The site on the elongation factor G-binding protein (its C-terminal treble-clef zinc-finger domain) posed a mixed chemical problem. Nonpolar side chains and strand backbone lay close to acidic helices and several arginines, so a binder had to cover greasy surface while accommodating charges of both signs.

The target sequence was: MFRIESEKELLRAFRSRDRKHVELPKGTQLPLFVRNYLSWVDPYGVRVFLVFVAPGGKQATGIAFRRDQQGDPALAPKMCDWCRTSTDAEIGLLTTDVDSKRRVGVNLCLDLRCGERLEAQADRSGRSLQDDTAQLIERMARFASEALGYAPGSDA

The starting binder, a 121-residue nanobody, was: DVQLQESGGGSVQAGGSLTLSCTASGLNLRYAILGWYRQAPGKERELIATIGGDGDTDYKDSVQGRFIITRDNTGDNTKSTVTLQMNRLKPEDTAVYYCNTQRINHIEQTWGQGTRVTVSS

Predicted starting complex, target first:
């Protein structure tokens, strides 16, 4: 299980362009534990943060998302692109800047509580939680690599 | 919501033992990380021991070998009892002890109200 010992270590997981936006909830105590990934929403509900360790990696990778609040709720996506859940989740477009000119987005659980939903699904259906979680982390890592330029399986 | 309640604090002579208990209740505690922190007068709160859902434990060096953390969950994983057996207590162990949990895959932490431990020299 991966541990984040300091706020400095946490911020280092994020790209320098994202660090000024990273905001811990008040009263957060270190160390923080990362079993598969770590997620949270900022106090204003605008940004969603993700920290995970890519398969084979030794360091944390951080992604800072914004919730896209535009669009018609009747046209909202029904399924999370990463965990594939379509029930009891609020699904929406999370975006992040690739660079100063490009932004990318994926349709995800707006709270990134995908792990809790996979646990519930495994309890009901007998699906392998371990396998479903590994697929979730692989999709996170692939997005980070292909869209944002992080090295696959980086141990930097 | 997760609810935490500590008990077992008190006064003891140096070299003595105490057992702290924390009852955790809430949905799906199977994977939660439960831990003990302490805060001595005038000092920052510090993590001293953790136990994961799989029973994996970790200890701060200053308590390693003297303190033992254990965990017992109900069969449906909606309730957990975490125990801290504290042996060979020293005056430096005097503090308020807090039970804590961090939700798996999330930054959210929940705290108990604390239980006071006093070790007399």
């Amino acid at each position: 299980m991966f541990r984040i010992e300091s706020e400095k270590e946490l911020l280092r997981a994020f790209r320098s362009r994202d660090r000024k936006h990273v905001e811990l909830p008040k009263g957060t105590q270190l160390p923080l534990f990362v079993r598969n990934y770590l997620s949270w929403v900022d106090p204003y509900g605008v940004r969603v943060f993700l920290v995970f360790v890519a398969p084979g990696g030794k360091q944390a990778t951080g992604i800072a998302f914004r919730r896209d609040q535009q669009g018609d709720p009747a046209l909202a996506p029904k399924m999370c692109d990463w965990c594939r859940t379509s029930t009891d989740a609020e699904i929406g477009l999370l975006t992040t800047d690739v660079d100063s000119k490009r932004r990318v987005g994926v349709n995800l659980c707006l709270d990134l509580r995908c792990g809790e939903r996979l646990e519930a699904q495994a309890d009901r259906s007998g699906r392998s939680l371990q396998d479903d979680t590994a697929q979730l982390i692989e999709r996170m890592a692939r997005f980070a690599s292909e869209a944002l330029g992080y090295a696959p399986g980086s141990d930097a | 919501d997760v609810q935490l309640q500590e008990s077992g604090g008190g006064s003891v002579q140096a070299g003595g033992s105490l057992t702290l208990s924390c009852t955790a209740s809430g949905l799906n505690l199977r994977y939660a990380i439960l831990g003990w922190y302490r805060q001595a007068p005038g000092k920052e709160r510090e993590l001293i021991a953790t136990i994961g859902g799989d029973g994996d434990t970790d200890y701060k060096d200053s308590v390693q070998g003297r303190f033992i953390i254990t965990r017992d969950n109900t069969g449906d994983n909606t309730k957990s009892t975490v125990t801290l057996q504290m042996n060979r207590l020293k005056p430096e162990d005097t503090a308020v002890y807090y039970c804590n949990t961090q939700r798996i895959n999330h930054i959210e932490q929940t705290w108990g109200q604390g239980t006071r431990v006093t070790v007399s020299s």

Every structure was computed, and every statement about binding was inferred from those models without measurement. Numbering was sequential along each chain, not by an antibody scheme. All replacements were in the binder, and each mutant was built on and compared with the running best.

For p.Asn105Val with p.Ile107Phe, the predicted affinity showed a steep decline from the starting design. Both positions lay in CDR3, where they had paired backbone to backbone with target Ser39. Asn105 had also hydrogen-bonded to target Asn36 and Tyr37, and Ile107 had rested against target Pro25, Thr28, Leu32 and Trp40. No reliable pose emerged, so poor fit of the branched valine or larger phenylalanine remained a conjecture.

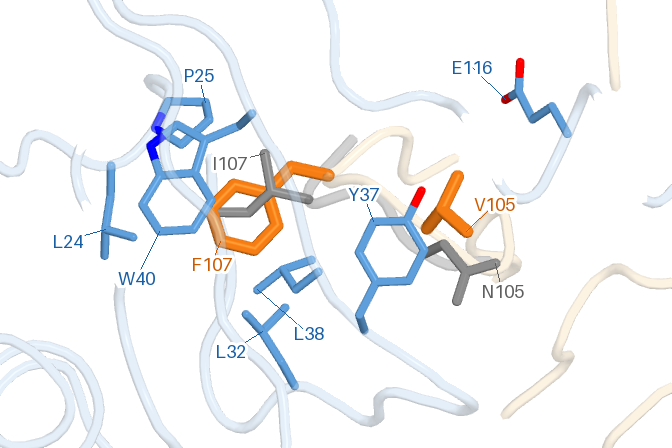
Close-up of p.Asn105Val and p.Ile107Phe with target Leu32, Tyr37 and Trp40, showing old side chains in gray, new ones in orange and target residues in blue. These views use one predicted model apiece and draw its polar contacts as dashes; a bond that most other predictions lack is treated as absent in the text.

The mutant combining p.Asn28Asp, p.Tyr31Glu, p.Arg103Trp and p.Ile104Leu was predicted to bind about as well as the running best. In CDR1, Asp28 gave up a hydrogen bond to target Glu119, while Glu31 traded packing on target Glu119 and Leu129 for a salt bridge to target Arg35. Trp103 lost the salt bridge to target Glu116 but escaped a like charge, target Arg113, and Leu104 reached target Met1. Gains and losses plausibly cancelled.

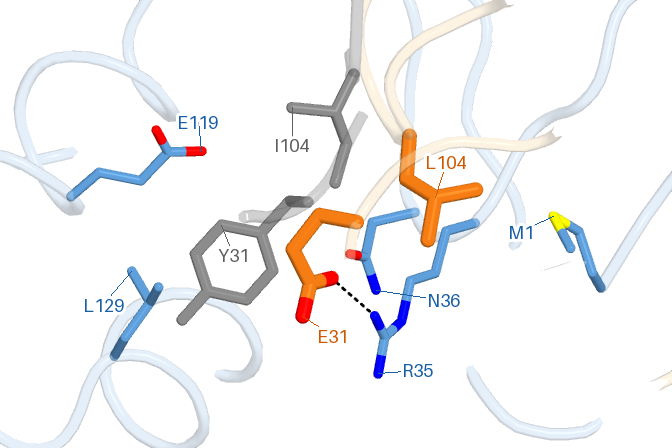
Close-up of p.Ile104Leu and p.Tyr31Glu with target Met1, Arg35, Glu119 and Leu129.

The binder bearing p.Asn28His, p.Ile33Val and p.Glu108Trp was modelled as engaging the target far less tightly. His28 lost the bond to target Glu119, and the shorter Val33 in CDR1 kept target Phe33 but exchanged Met1 for Arg35. Trp108 replaced a salt bridge to target Arg113 with packing on target Pro25, perhaps too little compensation for the polar losses.

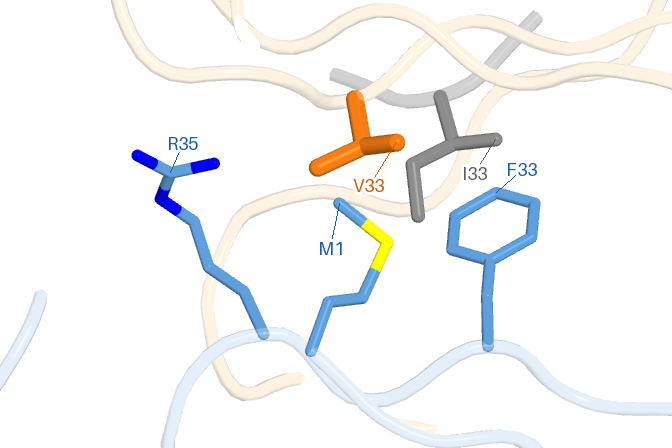
Close-up of p.Ile33Val with target Met1, Phe33 and Arg35.

Provided p.Ile107Pro and p.Glu108Tyr were present, the binder's hold was predicted to tighten, and this mutant became the running best. Proline, lacking an amide hydrogen, lost the backbone pairing with target Ser39 but nestled against target Leu24, Pro25, Leu32 and Trp40. Tyr108 also surrendered the Arg113 salt bridge, yet packed on target Pro25 and Trp40 and hydrogen-bonded to the backbone of target Val41. The two rings seemed to suit this nonpolar patch, although their contributions could not be separated.

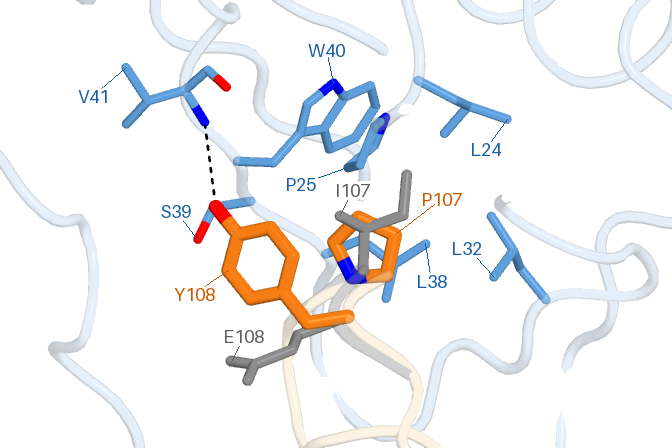
Close-up of p.Ile107Pro and p.Glu108Tyr with target Leu24, Pro25, Leu32, Trp40 and Val41.

With p.Ala32Tyr, p.Ile104Leu and p.Asn105Gly, the computed affinity appeared higher, and all three were carried forward. Tyr32 in CDR1 made no lasting contact, while Leu104 added target Met1 to its packing on target Arg35. Gly105 shed the asparagine's contacts with target Asn36 and Tyr37 but preserved the backbone pairing with target Ser39. Binder Arg103 moved clear of target Arg113 and gained a salt bridge to target Glu119, suggesting that the loop had settled more favorably.

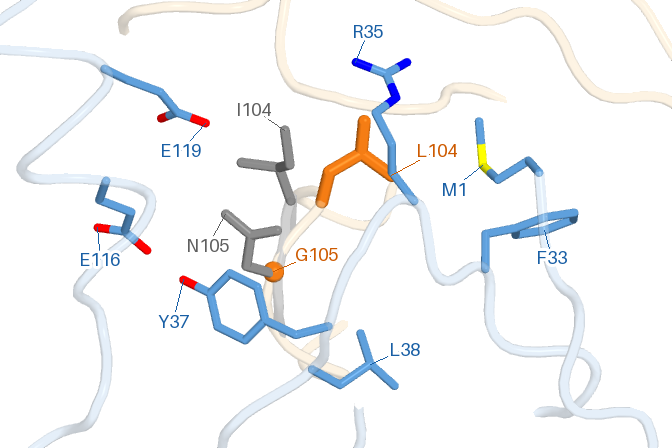
Close-up of p.Asn105Gly and p.Ile104Leu with target Met1, Arg35, Tyr37 and Glu119.

With p.Asn28Arg, p.Thr50Ile and p.Gly105Tyr, the models suggested binding much as before, and the running best was retained. Arg28 formed salt bridges to target Glu119 and Asp123, Ile50 in CDR2 stayed on target Phe33, and Tyr105 packed against target Tyr37, Gly115 and Glu119. Losses elsewhere may have offset these gains, since binder Ile33 left target Phe33 and binder Leu104 left target Met1.

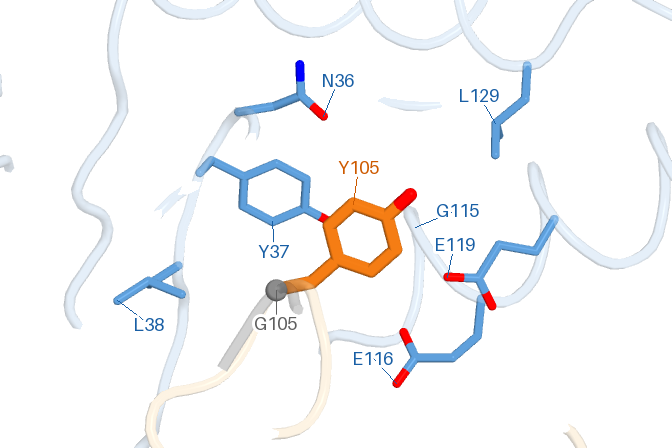
Close-up of p.Gly105Tyr with target Tyr37, Gly115 and Glu119.

For p.Asp58Glu, p.Arg103Ile, p.Leu104Asp and p.Pro107Ile, the prediction was a sharp decline from the running best. Despite keeping its charge, Glu58 in CDR2 lost the salt bridge to target Arg3, and Ile103 could form none with target Glu116 or Glu119. Asp104 left target Met1 and hydrogen-bonded to target Asn36 and Tyr37, while Ile107 regained the pairing with target Ser39. The new hydrogen bonds apparently did not repay the losses.

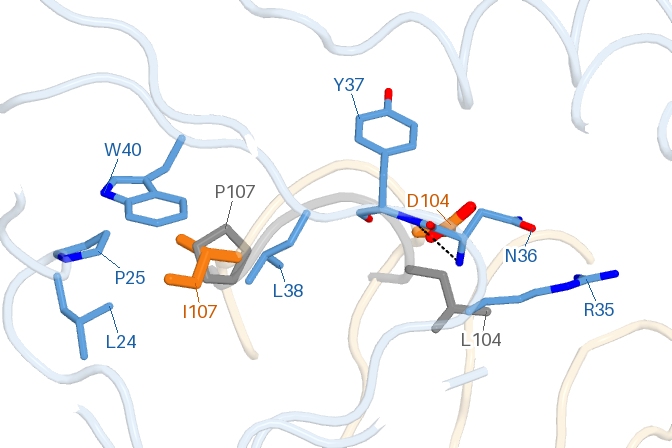
Close-up of p.Pro107Ile and p.Leu104Asp with target Pro25, Asn36, Tyr37 and Trp40.

The mutant with p.Arg30His and p.Gly105Tyr was predicted to bind less well. His30 in CDR1 forfeited a salt bridge to target Asp123, whereas Tyr105 again packed against the acidic helix and now hydrogen-bonded to target Glu119. Because Tyr105 had earlier appeared in a neutral mutant, the lost arginine was the likelier cause, though the accompanying replacements differed.

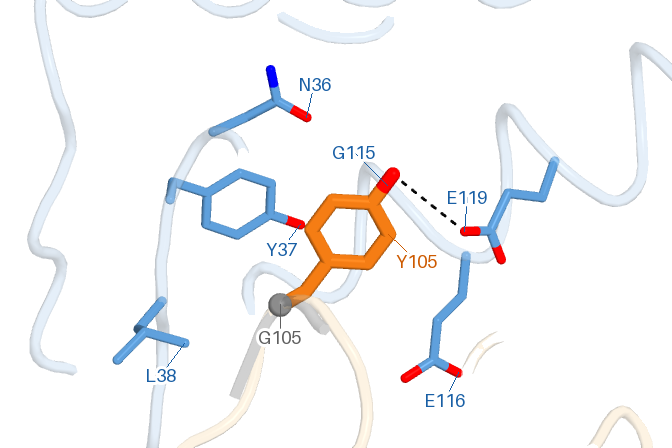
Close-up of p.Gly105Tyr with target Tyr37, Glu116 and Glu119.

The binder bearing p.Leu104Ile, p.Pro107Gly and p.Tyr108Phe was expected to engage the target much less tightly. It could not be placed with confidence. Glycine removed the ring that had packed on target Leu32 and Trp40, and phenylalanine lacked tyrosine's hydroxyl, so a more flexible, poorly anchored loop was one possible explanation.

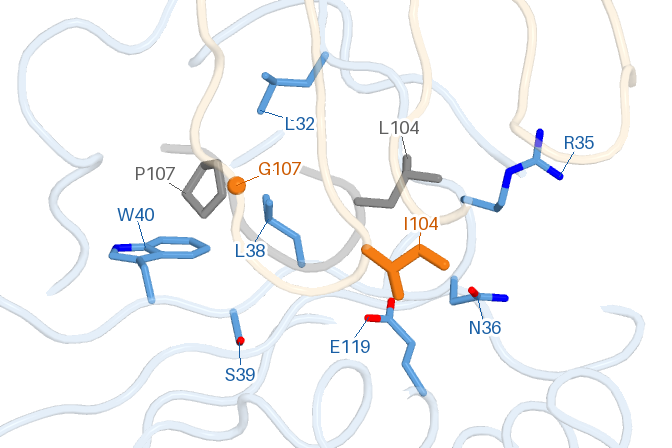
Close-up of p.Pro107Gly and p.Leu104Ile with target Leu32, Arg35 and Trp40.

Once p.Gln102Glu, p.Gly105Val and p.Pro107Leu were present, the predicted hold loosened greatly. Gln102 in CDR3 had packed on target Phe33 and hydrogen-bonded to its backbone, and glutamate could not act as a side-chain donor. As with the earlier Val105 mutant, no dependable pose was available to test any explanation.

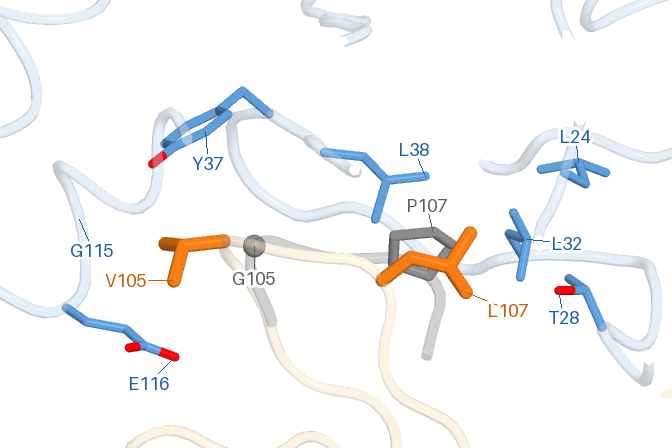
Close-up of p.Pro107Leu and p.Gly105Val with target Leu24, Leu32 and Tyr37.

With p.Ile33Trp, p.Asp58Tyr, p.Pro107Ser and p.Tyr108Trp, the computed affinity appeared far lower. Trp33 still packed on target Met1 and Phe33, but Tyr58 merely leaned on target Arg3 without a salt bridge. The small, polar Ser107 only grazed target Leu38, and Trp108 kept target Pro25 alone. Leaving the patch around target Trp40 uncovered was probably costly.

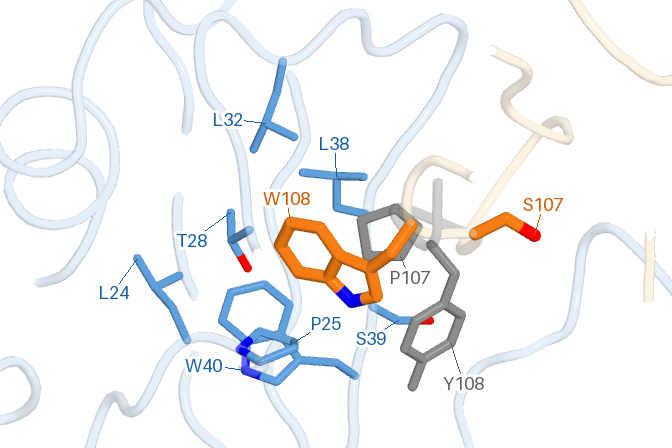
Close-up of p.Pro107Ser and p.Tyr108Trp with target Pro25, Leu38 and Trp40, the old binder laid onto the new pose.

With p.Gln102Lys, p.Arg103Val, p.Leu104Phe and p.Gly105Trp, the models suggested far less avid binding. These replacements rewrote the CDR3 stretch that had contacted target Phe33, Glu116, Met1 and Ser39. Crowding by the two aromatic rings was conceivable, but the pose was too uncertain to show it.

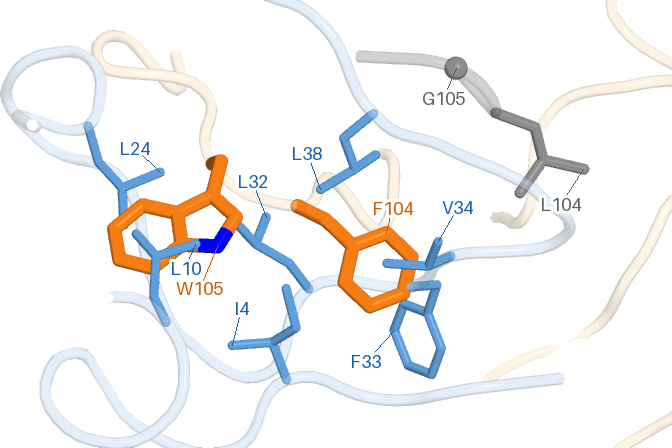
Close-up of p.Leu104Phe and p.Gly105Trp with target Leu32, Phe33 and Leu38, the mutant laid onto the earlier design's pose.

For p.Asp58Asn, p.Gln102Arg, p.Arg103Lys and p.Leu104Ile, the predicted affinity showed a large decline. Asn58 lacked the charge that had paired with target Arg3, and Arg102 placed a long cation where glutamine had lain against target Phe33. Without a credible pose, neither could be singled out.

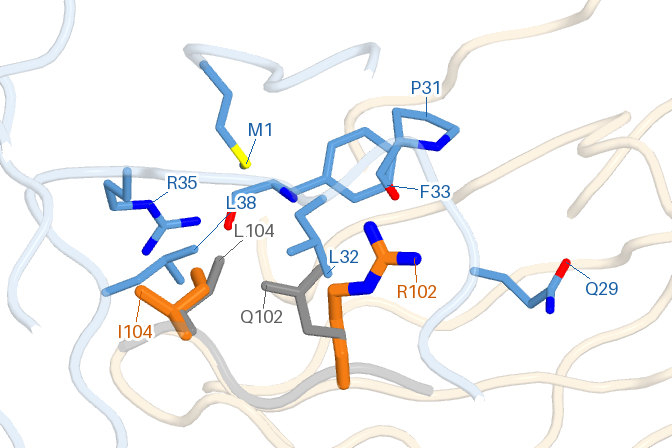
Close-up of p.Gln102Arg and p.Leu104Ile with target Met1, Leu32 and Phe33, the mutant laid onto the earlier design's pose.

The mutant with p.Asn28Asp, p.Leu29Phe, p.Tyr32Ala and p.His106Thr was predicted to bind better, and it became the running best. Thr106 in CDR3 packed on target Arg113, which histidine had only brushed. In CDR1, however, Phe29 and the restored Ala32 made no persistent contact, and Asp28 sat near a like charge, target Asp123. Binder Tyr108 also lost its bond to target Val41, so the contacts explained the gain poorly.

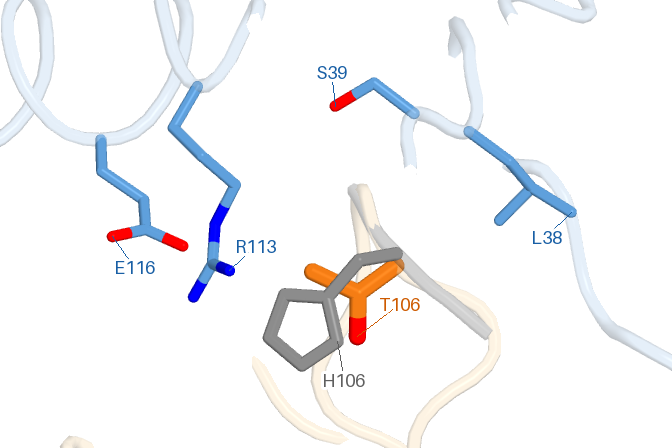
Close-up of p.His106Thr with target Ser39, Arg113 and Glu116.

The binder bearing p.Thr50Ile, p.Thr106Ser, p.Tyr108Met and p.Gln109Pro was modelled as engaging far less tightly. Ser106, a methyl group smaller, scarcely reached target Arg113, and Pro109 lost the hydrogen bond to the backbone of target Gln29. Although Ile50 added target Met1 and Met108 added target Gly27 and Thr28, binder Ile33 and Gln102 no longer packed on target Phe33. The interface seemed to have loosened in several places.

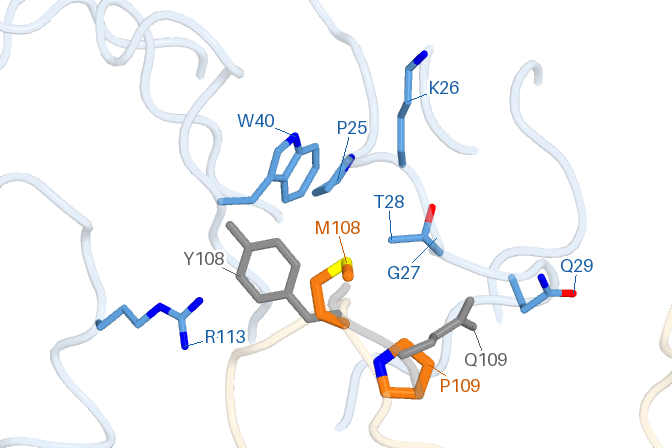
Close-up of p.Tyr108Met and p.Gln109Pro with target Pro25, Gly27, Thr28 and Gln29.

Given p.Asp58Leu, p.Arg103Glu, p.Leu104Met and p.Tyr108Lys, the hold was predicted to loosen markedly. Reversing the charge at 103 only swapped partners, as Glu103 paired with target Arg113 but faced target Glu116. Leu58 traded its salt bridge for packing on target Arg3 and Phe33, Met104 left target Met1 and Phe33 for Arg35, and Lys108 abandoned target Pro25. These losses together probably accounted for the decline.

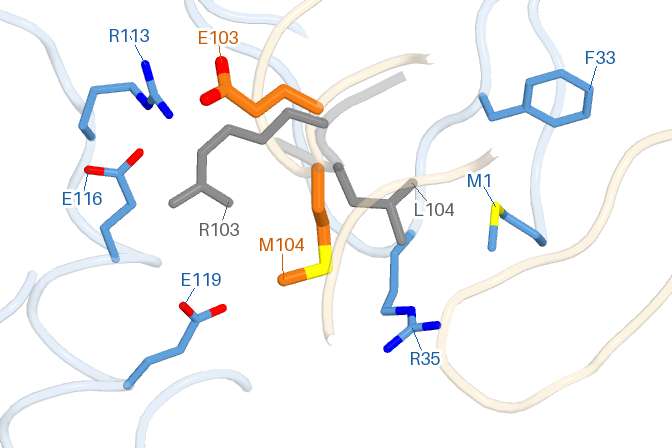
Close-up of p.Leu104Met and p.Arg103Glu with target Met1, Arg35, Arg113 and Glu116.

With p.Tyr31Arg, p.Arg103Gly and p.Pro107Ile, the computed affinity appeared much lower. Arg31 preserved the packing on target Glu119 and Leu129 and added a salt bridge to target Asp123, while Ile107 matched proline's packing and paired with target Ser39. Gly103 lost target Glu116, and binder Leu104 left target Met1. Those losses, or the loss of proline's rigidity, may have outweighed the gains.

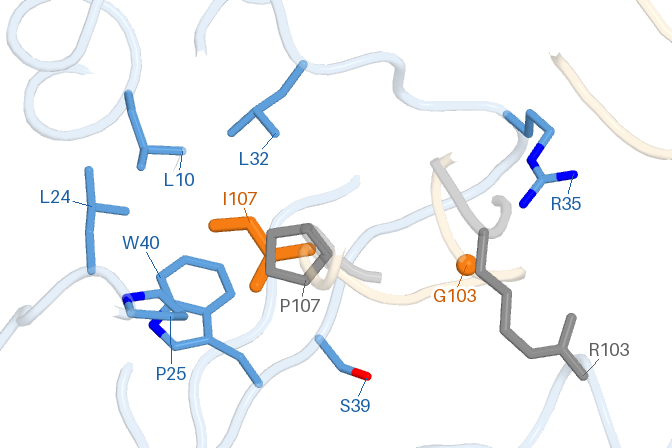
Close-up of p.Pro107Ile and p.Arg103Gly with target Pro25, Leu32, Ser39 and Trp40.

The best design overall carried p.Asn28Asp, p.Leu29Phe, p.Ile104Leu, p.Asn105Gly, p.His106Thr, p.Ile107Pro and p.Glu108Tyr. Its interface was modelled with confidence, and it was predicted to bind far better than the start.

Its sequence was: DVQLQESGGGSVQAGGSLTLSCTASGLDFRYAILGWYRQAPGKERELIATIGGDGDTDYKDSVQGRFIITRDNTGDNTKSTVTLQMNRLKPEDTAVYYCNTQRLGTPYQTWGQGTRVTVSS

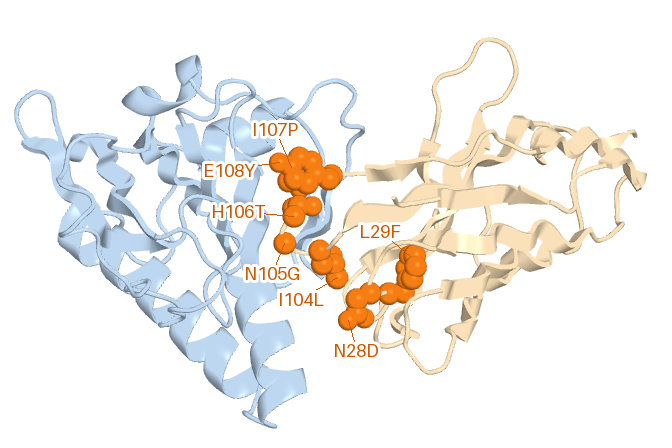
The whole final complex, with the target pale blue, the binder pale orange and side chains differing from the start as orange spheres.

The predictions favored an interface carried mainly by CDR3, with Pro107 and Tyr108 on the patch formed by target Pro25, Leu32 and Trp40, Gly105 paired with target Ser39, and Thr106 against target Arg113. Leu104 suited target Met1 and Phe33, with the latter also covered by binder Ile33, Leu47, Thr50 and Gln102. Around this core they favored binder Asp58 opposite target Arg3, Arg30 opposite target Asp123 and Arg103 opposite target Glu116, although one early mutant tolerated Trp103.

The predictions argued against valine or tryptophan at binder position 105, replacing Gln102 or Asp58, and disturbing the Pro107 and Tyr108 pair once established. No replacement was tried alone, so these preferences described combinations. Extra salt bridges or hydrogen bonds did not by themselves raise the predicted affinity, and the models favored keeping the nonpolar core covered.